Engineer: This site on a Hyphomicrobiales leucyl aminopeptidase mixes greasy side chains with charged groups and exposed loop backbone. A binder has to cover the nonpolar surface while compensating any polar groups it takes away from water.

The target sequence, possibly a single domain: MAESILPQRQTPKLIVVAAFDRDEEGSLQAVYGPAEQQSEERAIRTAKALAGKHAGAIAWSREANPSIGEYGEPKTLFIGGDVPDME

The starting nanobody: EVQLVESGGGLVQPGGSLRLSCAASGFILSIFDMSWVRQAPGKGLEWIGRITLLGTTYYNPSLESLVTISRDNSKNTLYLQMNSLRAEDTATYYCARDGWGGGLGGGDTPAYWGQGTTVTVSS

Computed backbone of the complex, before any changes:
């Protein structure tokens, strides 16, 4: 795809993946991301792969207005394994 | 078990600088947007700014030249640097975990915020 690598204004979503492992005390720590993804489908595939390698992984998205930092309700795309409470 | 504890407040002279800290526990700070807000005595809440989970910062335009938000994810800690303080900056300062419905511009008061740390700017 010859699209610009700059942030895309026509895509008003923030799509993110993170993965977690437990430390020596049993607490979850972020070991991947949070990292922005180009699409929801890609985020789901990435989170599924990470869930197979780590204690847990999650992909989510939300509507975004990055110019003023306002975001809409999150939509969980995928949860696998042990993830922190997001609420 | 989610807890936010602000510190670093105190008495400072006009023109001075101060760095506030917000220690987070019970959640991983780096996967949430975080905000600073303040409340001057007898006044409503005033939004200072936000840092997103990707590290991008947004500021109240009236405060942008005076404040800087940063974080240290390895310490699960959020910071607010304030410069050129004036008497009208006297307030209780709170850090907050933004709700999923957006920041202060998106409506509701955050579900999680600290007890606050008081900054008094006075000669």
């Amino acid at each position: 795809m010859a699209e610009s690598i700059l942030p895309q204004r026509q895509t008003p979503k923030l799509i993110v993946v993170a993965a977690f492992d437990r430390d020596e005390e049993g607490s979850l720590q972020a070991v991947y991301g949070p990292a922005e993804q180009q699409s929801e489908e890609r985020a789901i595939r990435t989170a599924k792969a990470l869930a197979g390698k780590h204690a847990g992984a999650i992909a989510w998205s939300r509507e975004a207005n990055p110019s003023i930092g306002e975001y809409g309700e999150p939509k969980t795309l995928f949860i696998g394994g042990d993830v922190p409470d997001m609420e | 078990e989610v807890q936010l504890v602000e510190s670093g407040g105190g008495l400072v002279q006009p023109g001075g600088s101060l760095r506030l800290s917000c220690a987070a526990s019970g959640f991983i700070l780096s996967i949430f947007d975080m905000s600073w807000v303040r409340q001057a005595p007898g006044k409503g809440l005033e939004w200072i700014g936000r840092i997103t989970l990707l590290g991008t910062t947004y500021y109240n335009p009236s405060l942008e030249s005076l404040v800087t938000i940063s974080r240290d994810n390895s310490k699960n800690t959020l910071y607010l640097q304030m410069n050129s303080l004036r008497a009208e900056d006297t307030a209780t300062y709170y850090c907050a975990r933004d709700g999923w419905g957006g920041g202060l511009g998106g409506g509701d008061t955050p579900a999680y915020w600290g007890q606050g740390t008081t900054v008094t700017v006075s000669s």

Analyst: All structures here, and every gain, loss or tie, are computed rather than measured. Numbering runs sequentially along each chain, without an antibody scheme.

Engineer: What does p.Ile31Thr + p.Asp33Asn do in CDR1, the first binding loop?

Analyst: Computed binding falls far below that of the start. Binder Ile31 lies against target Phe20, Pro34 and Met86, while binder Asp33 forms a salt bridge with target Arg62. The mutant gives up both nonpolar surface and charge, and has no reliable placement, so either mutation could be responsible.

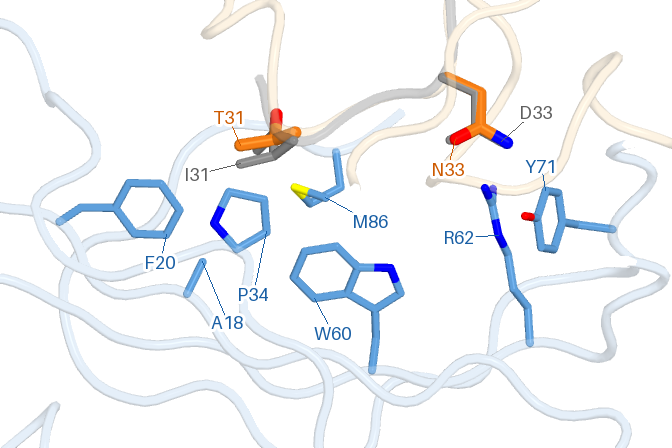
The p.Ile31Thr + p.Asp33Asn mutant laid onto the earlier pose, with old side chains gray, new ones orange and target residues, including Phe20 and Arg62, blue. Throughout, dashed lines are the polar contacts of just the one model drawn; some don't hold up in repeat predictions, and the text doesn't count them.

Engineer: And p.Tyr58His + p.Tyr112His, in CDR2 and CDR3?

Analyst: The modelled interaction is about the same, so the start remains the incumbent, our best so far. Binder His58 keeps tyrosine's contact with target Pro66 but loses Gly69. Binder His112 only grazes target Glu87, whose backbone the tyrosine hydrogen-bonds, and binder Arg50 lets go of target Gly69. These contacts seem dispensable here.

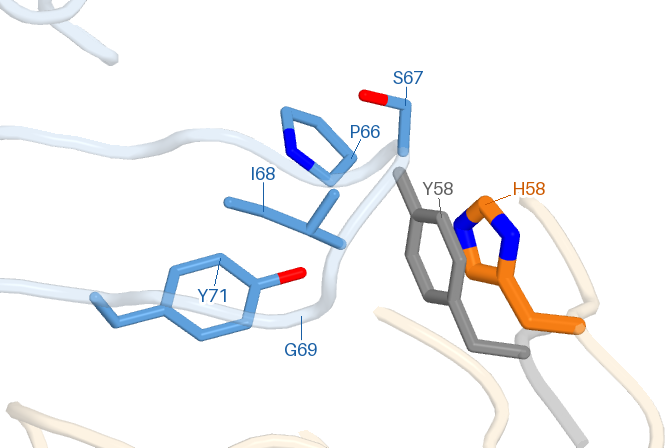
Mutation p.Tyr58His beside target Pro66, Gly69 and Tyr71.

Engineer: What about p.Ile28Arg + p.Arg50Glu, in CDR1 and CDR2?

Analyst: That mutant is much less likely to bind, by the model. Binder Ile28 rests on target Phe20, Gln29 and Pro84, a largely nonpolar patch that may resist a charge. The other mutation reverses a charge beside target Gly69. With no trustworthy pose, both explanations are conjecture.

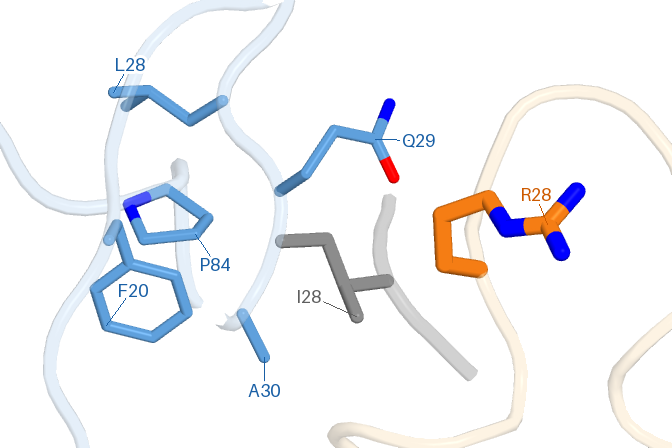
Mutation p.Ile28Arg with target Phe20, Gln29 and Pro84.

Engineer: How does p.Asp33Phe fare in CDR1?

Analyst: Computed binding goes up, and this becomes the incumbent. The salt bridge disappears, but the ring packs against target Leu14, Arg62 and Tyr71. Binder Tyr58 also reaches target Tyr71, although binder Arg50 and Trp100 lose packing on target Gly69 and Trp60, respectively. Aspartate is costly to strip of water, so aromatic packing may be the better bargain.

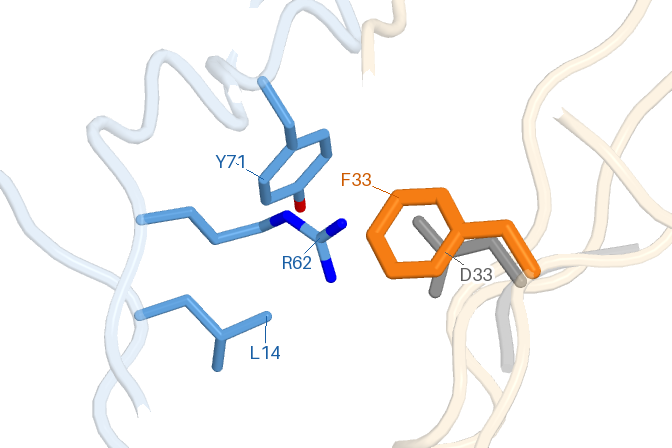
Mutation p.Asp33Phe among target Leu14, Arg62 and Tyr71.

Engineer: With Phe33 in the binder, what comes of p.Leu54His + p.Arg97Lys?

Analyst: The modelled interaction gets much weaker, leaving no dependable pose. Binder Leu54, in CDR2, touches target Leu14 and Glu36, whereas binder Arg97, in CDR3, hardly reaches target Glu87. Losing leucine's packing is the more obvious suspect, but the pair doesn't isolate it.

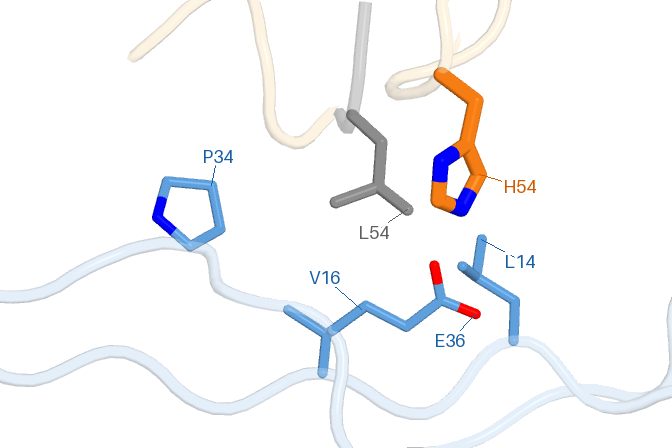
Mutation p.Leu54His near target Leu14 and Glu36.

Engineer: What about p.Ile31Leu?

Analyst: Computed binding holds level, and the incumbent stays. Leucine keeps isoleucine's contacts with target Phe20, Pro34 and Met86 but drops the one the incumbent makes with Pro84. Binder Trp100 trades target Glu87 for Trp60. The patch apparently accepts either branching pattern at this size.

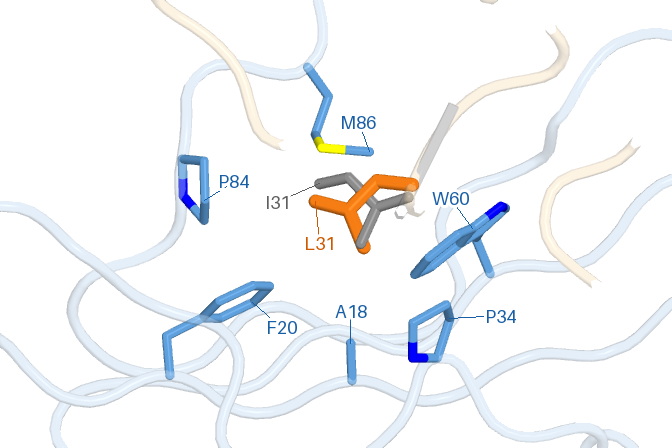
Mutation p.Ile31Leu with target Phe20, Pro34, Pro84 and Met86.

Engineer: And p.Ser30Trp + p.Trp100Tyr, in CDR1 and CDR3?

Analyst: By the model, binding becomes far less likely. Binder Trp100 spans target Glu73, Pro74, Met86 and Glu87, a surface that tyrosine may be too small to cover. Binder Ser30 just brushes target Pro34, and tryptophan might crowd that spot. The mutant's placement is too uncertain to tell.

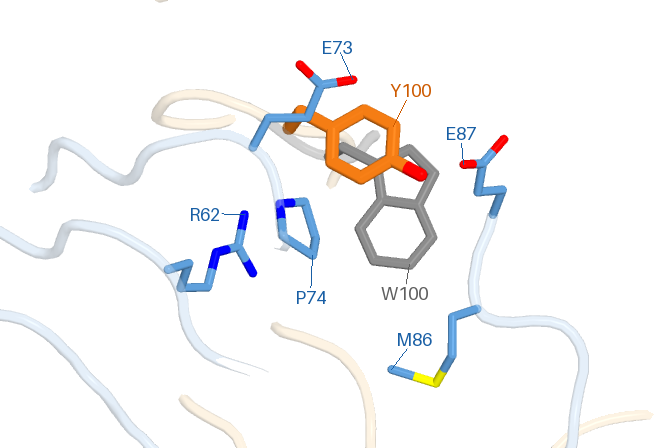
Mutation p.Trp100Tyr beside target Pro74, Met86 and Glu87.

Engineer: What happens with p.Ile31Trp + p.Gly103Asn, in those same loops?

Analyst: Computed binding drops sharply, and no convincing complex emerges. Tryptophan may overfill the space that binder Ile31 occupies between target Phe20, Pro34 and Met86. Binder Gly103 scarcely meets target Glu70, but replacing a glycine could restrict how CDR3 bends.

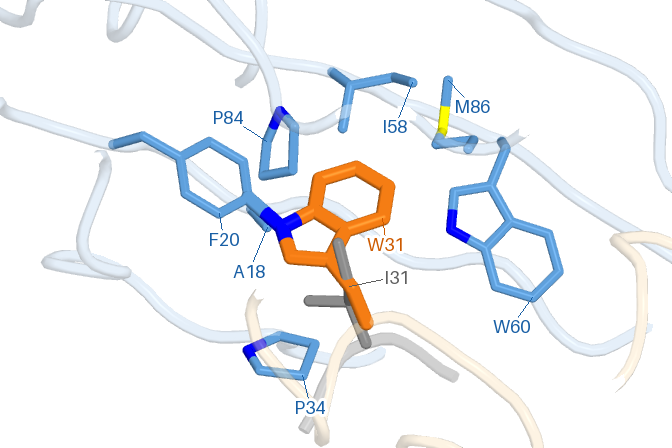
Mutation p.Ile31Trp among target Phe20, Pro34, Trp60 and Met86.

Engineer: How about p.Ser30Ala + p.Ile31Leu?

Analyst: The mutant is about as likely to bind as the incumbent, by the model, and isn't kept. Alanine skims target Pro34 as serine does, and leucine again covers target Phe20, Pro34 and Met86. The serine hydroxyl appears to contribute little.

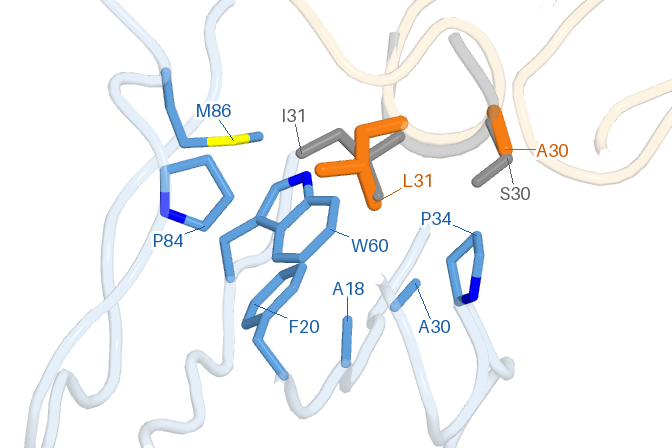
Mutations p.Ser30Ala + p.Ile31Leu near target Phe20, Pro34 and Met86.

Engineer: What does p.Phe32Tyr do in CDR1?

Analyst: It weakens the modelled interaction. Binder Phe32 leans on target Met86, whereas the tyrosine hydrogen-bonds to the backbone of target Asp85. Binder Trp100 also loses target Glu87. In this setting, the new bond seems not to repay the lost packing.

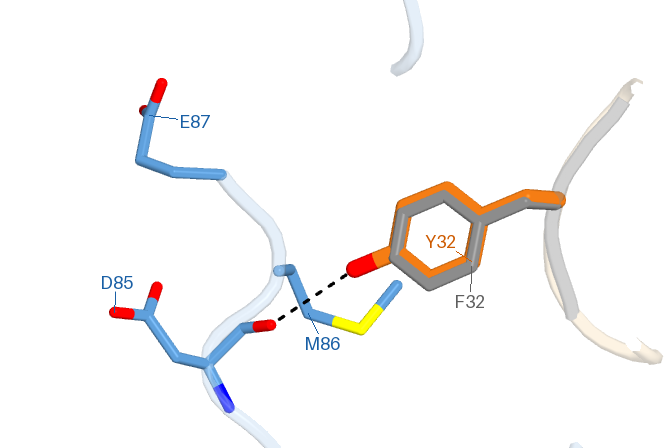
Mutation p.Phe32Tyr beside target Asp85, Met86 and Glu87.

Engineer: And p.Phe32Lys + p.Phe33Gln?

Analyst: Computed binding goes down steeply, with no credible pose. In the incumbent, binder Phe32 covers target Met86, and binder Phe33 covers target Leu14, Arg62 and Tyr71. Two flexible polar side chains probably cannot replace those rings, though each one's share of the loss is unknown.

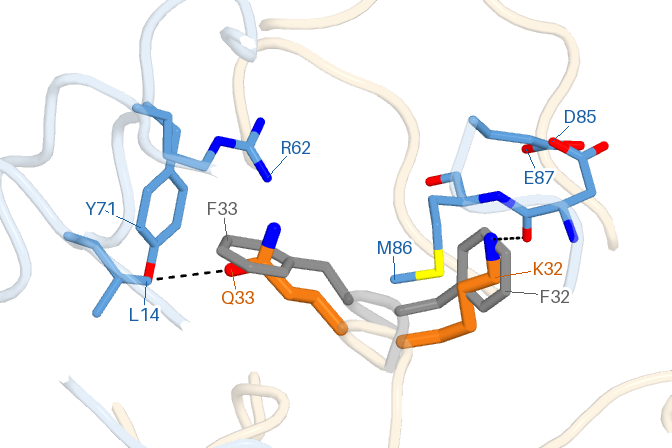
Mutations p.Phe32Lys + p.Phe33Gln with target Arg62, Tyr71 and Met86.

Engineer: What about p.Phe33Ile + p.Tyr112Trp?

Analyst: The model makes this mutant much less likely to bind and cannot place it reliably. Isoleucine is nonpolar but lacks the flat face that binder Phe33 offers target Arg62 and Tyr71. Shape may therefore matter, although extra bulk at binder position 112, which now only grazes target Glu87, could also hurt.

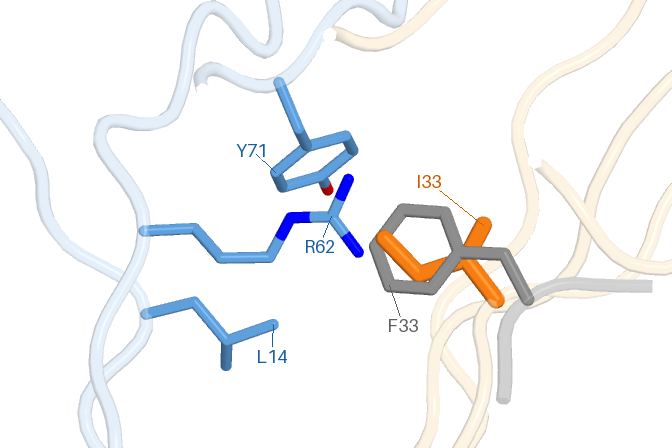
Mutation p.Phe33Ile among target Leu14, Arg62 and Tyr71.

Engineer: How does p.Gly103Leu fare?

Analyst: The modelled interaction gets weaker. Glycine's faint touch on target Glu70 gives way to no lasting contact, and binder Trp100 loses target Glu87. Those small changes explain little, but the loop may need glycine's backbone freedom.

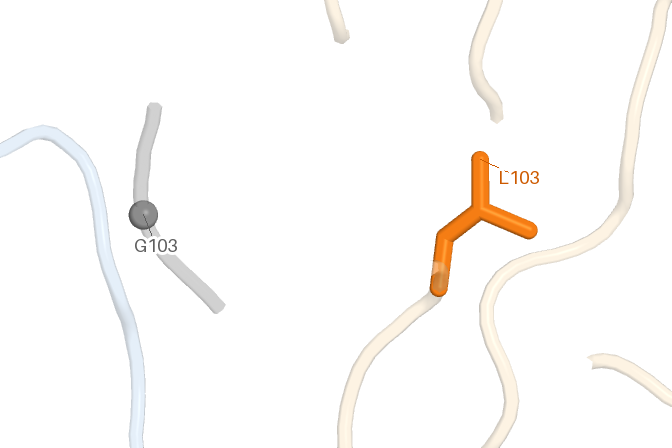
Mutation p.Gly103Leu, with the old binder laid onto the new pose and no target residue near enough to draw.

Engineer: What comes of p.Ser30Leu + p.Trp100Met?

Analyst: A large fall in computed binding. Methionine retains target Glu73 and Pro74 but lacks tryptophan's contacts with Met86 and Glu87. The pose shifts, and binder Leu30 settles on target Pro34 while binder Ile31 leaves it. Either the missing ring or competition for that proline could be at fault.

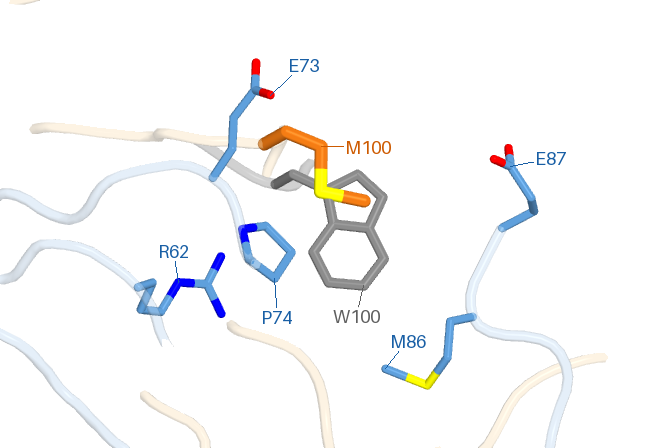
Mutation p.Trp100Met with target Glu73, Pro74, Met86 and Glu87.

Engineer: And p.Ser30Arg?

Analyst: Binding is less likely, by the model. Yet where serine hardly touches, arginine packs against target Pro34 and hydrogen-bonds to the backbone of target Ala30 and Gly33. Binder Tyr58 and Trp100 gain contacts too. The contacts don't explain the decline; perhaps immobilizing and dehydrating arginine costs more than they return.

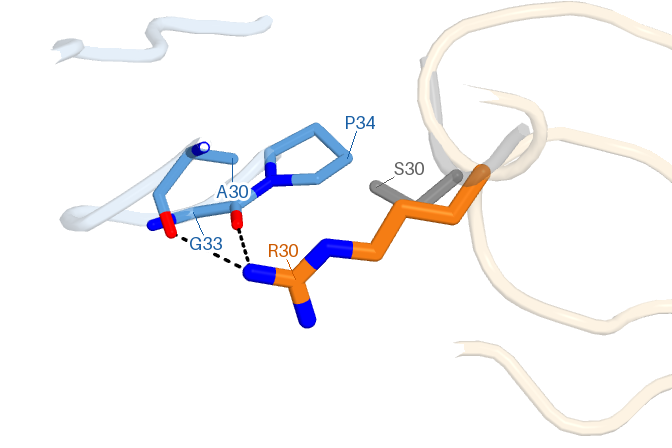
Mutation p.Ser30Arg beside target Ala30, Gly33 and Pro34.

Engineer: What happens with p.Leu54Asn + p.Tyr112His?

Analyst: The modelled interaction becomes far weaker, and the pose is unresolved. Histidine at binder position 112 is tolerated in an earlier pair, so suspicion falls on losing binder Leu54 against target Leu14 and Glu36. Both polar replacements of that leucine accompany large losses, though neither appears alone.

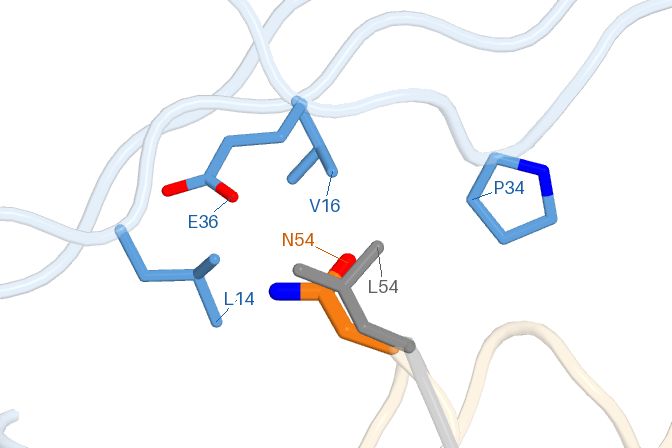
The mutant carrying p.Leu54Asn laid onto the earlier pose, near target Leu14 and Glu36.

Engineer: How about p.Ile31Leu + p.Asp98Gln, in CDR1 and CDR3?

Analyst: Computed binding rises, and both mutations join Phe33 in the incumbent. Binder Leu31 keeps target Phe20, Pro34 and Met86. Binder Ile28 gains target Ala30, binder Ser30 settles against target Pro34, and binder Trp100 exchanges target Glu87 for Trp60. Since p.Ile31Leu alone is neutral, p.Asp98Gln seems to make the difference, at least alongside it. Neither residue at binder position 98 holds a target contact, so the effect may come through loop shape or charge.

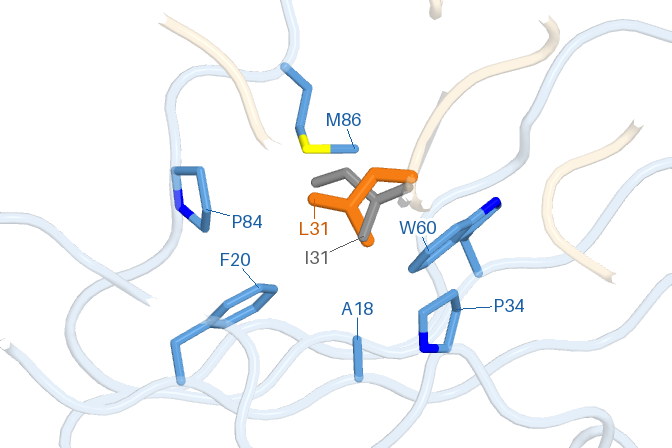
Mutation p.Ile31Leu among target Phe20, Pro34, Trp60 and Met86.

Engineer: What does p.Tyr58Pro + p.Gly103Asn do?

Analyst: It sends computed binding far down, without a settled pose. Binder Tyr58 now lies along target Pro66, Gly69 and Tyr71, hydrogen-bonding to Tyr71 and the Pro66 backbone. Proline has neither that reach nor a hydroxyl. Replacing binder Gly103, which skims target Tyr71, Gly72 and Glu73, may add strain.

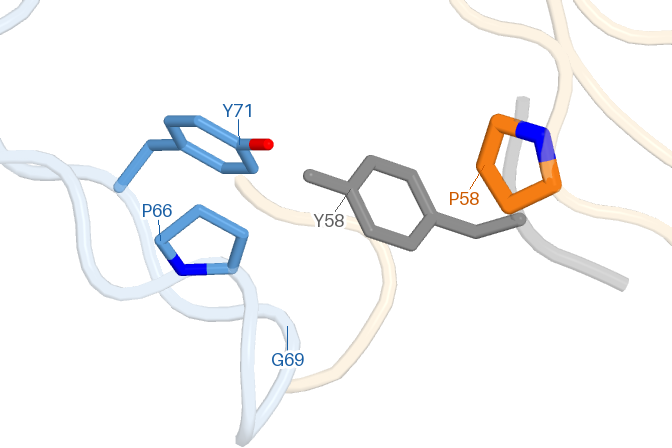
Mutation p.Tyr58Pro with target Pro66, Gly69 and Tyr71.

Engineer: And p.Phe32Tyr + p.Gly99Arg, in CDR1 and CDR3?

Analyst: The modelled interaction gets stronger, and both are kept. This time binder Tyr32 preserves the packing on target Met86 and adds a hydrogen bond to its backbone, while binder Trp100 regains target Glu87. Binder Arg99, like the glycine, merely brushes target Arg62. Tyrosine alone lowers computed binding in the earlier incumbent, so its fit may depend on binder Arg99, Leu31 or Gln98. Neither new mutation can take sole credit.

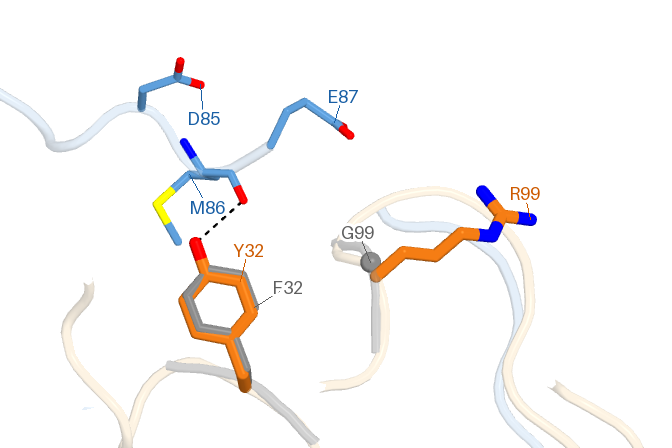
Mutations p.Phe32Tyr + p.Gly99Arg with target Asp85, Met86 and Glu87.

Engineer: Which design comes out best overall?

Analyst: The one carrying p.Ile31Leu + p.Phe32Tyr + p.Asp33Phe + p.Asp98Gln + p.Gly99Arg. By the model, it is far more likely to bind than the start, and its interface is predicted with confidence.

Its sequence: EVQLVESGGGLVQPGGSLRLSCAASGFILSLYFMSWVRQAPGKGLEWIGRITLLGTTYYNPSLESLVTISRDNSKNTLYLQMNSLRAEDTATYYCARQRWGGGLGGGDTPAYWGQGTTVTVSS

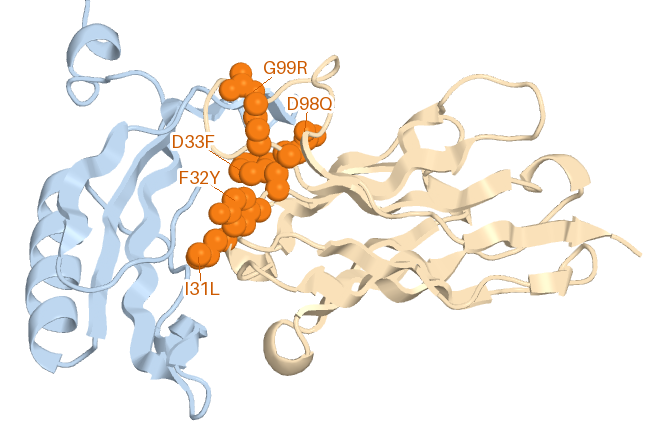
The whole final complex, with the target pale blue, the binder pale orange and side chains that differ from the start as orange spheres.

Engineer: So what does this target want from a binder?

Analyst: The predictions favor aliphatic packing supported by aromatic rings. Binder Ile28 and either leucine or isoleucine at 31 cover the patch around target Phe20. Binder Leu53 covers target Val16, Pro34 and Trp60, and binder Leu54 meets target Leu14 and Glu36. At binder position 33, phenylalanine against target Tyr71 is preferred to a salt-bridging aspartate, while binder Trp100 spreads across target Trp60, Pro74, Met86 and Glu87.

On the target's loops, binder Tyr58 and Tyr32 combine packing with hydrogen bonds to backbone, though Tyr32 is favored only in the design that also has Leu31, Gln98 and Arg99. The binder's CDR3 backbone supplies polar partners for target Arg62 and Tyr71.

The predictions also favor keeping binder position 30 small and 103 as glycine. They argue against polar replacements at binder positions 28, 31 and 54, great bulk at 31, proline at 58 and smaller side chains at 100, although those warnings rest on paired mutations.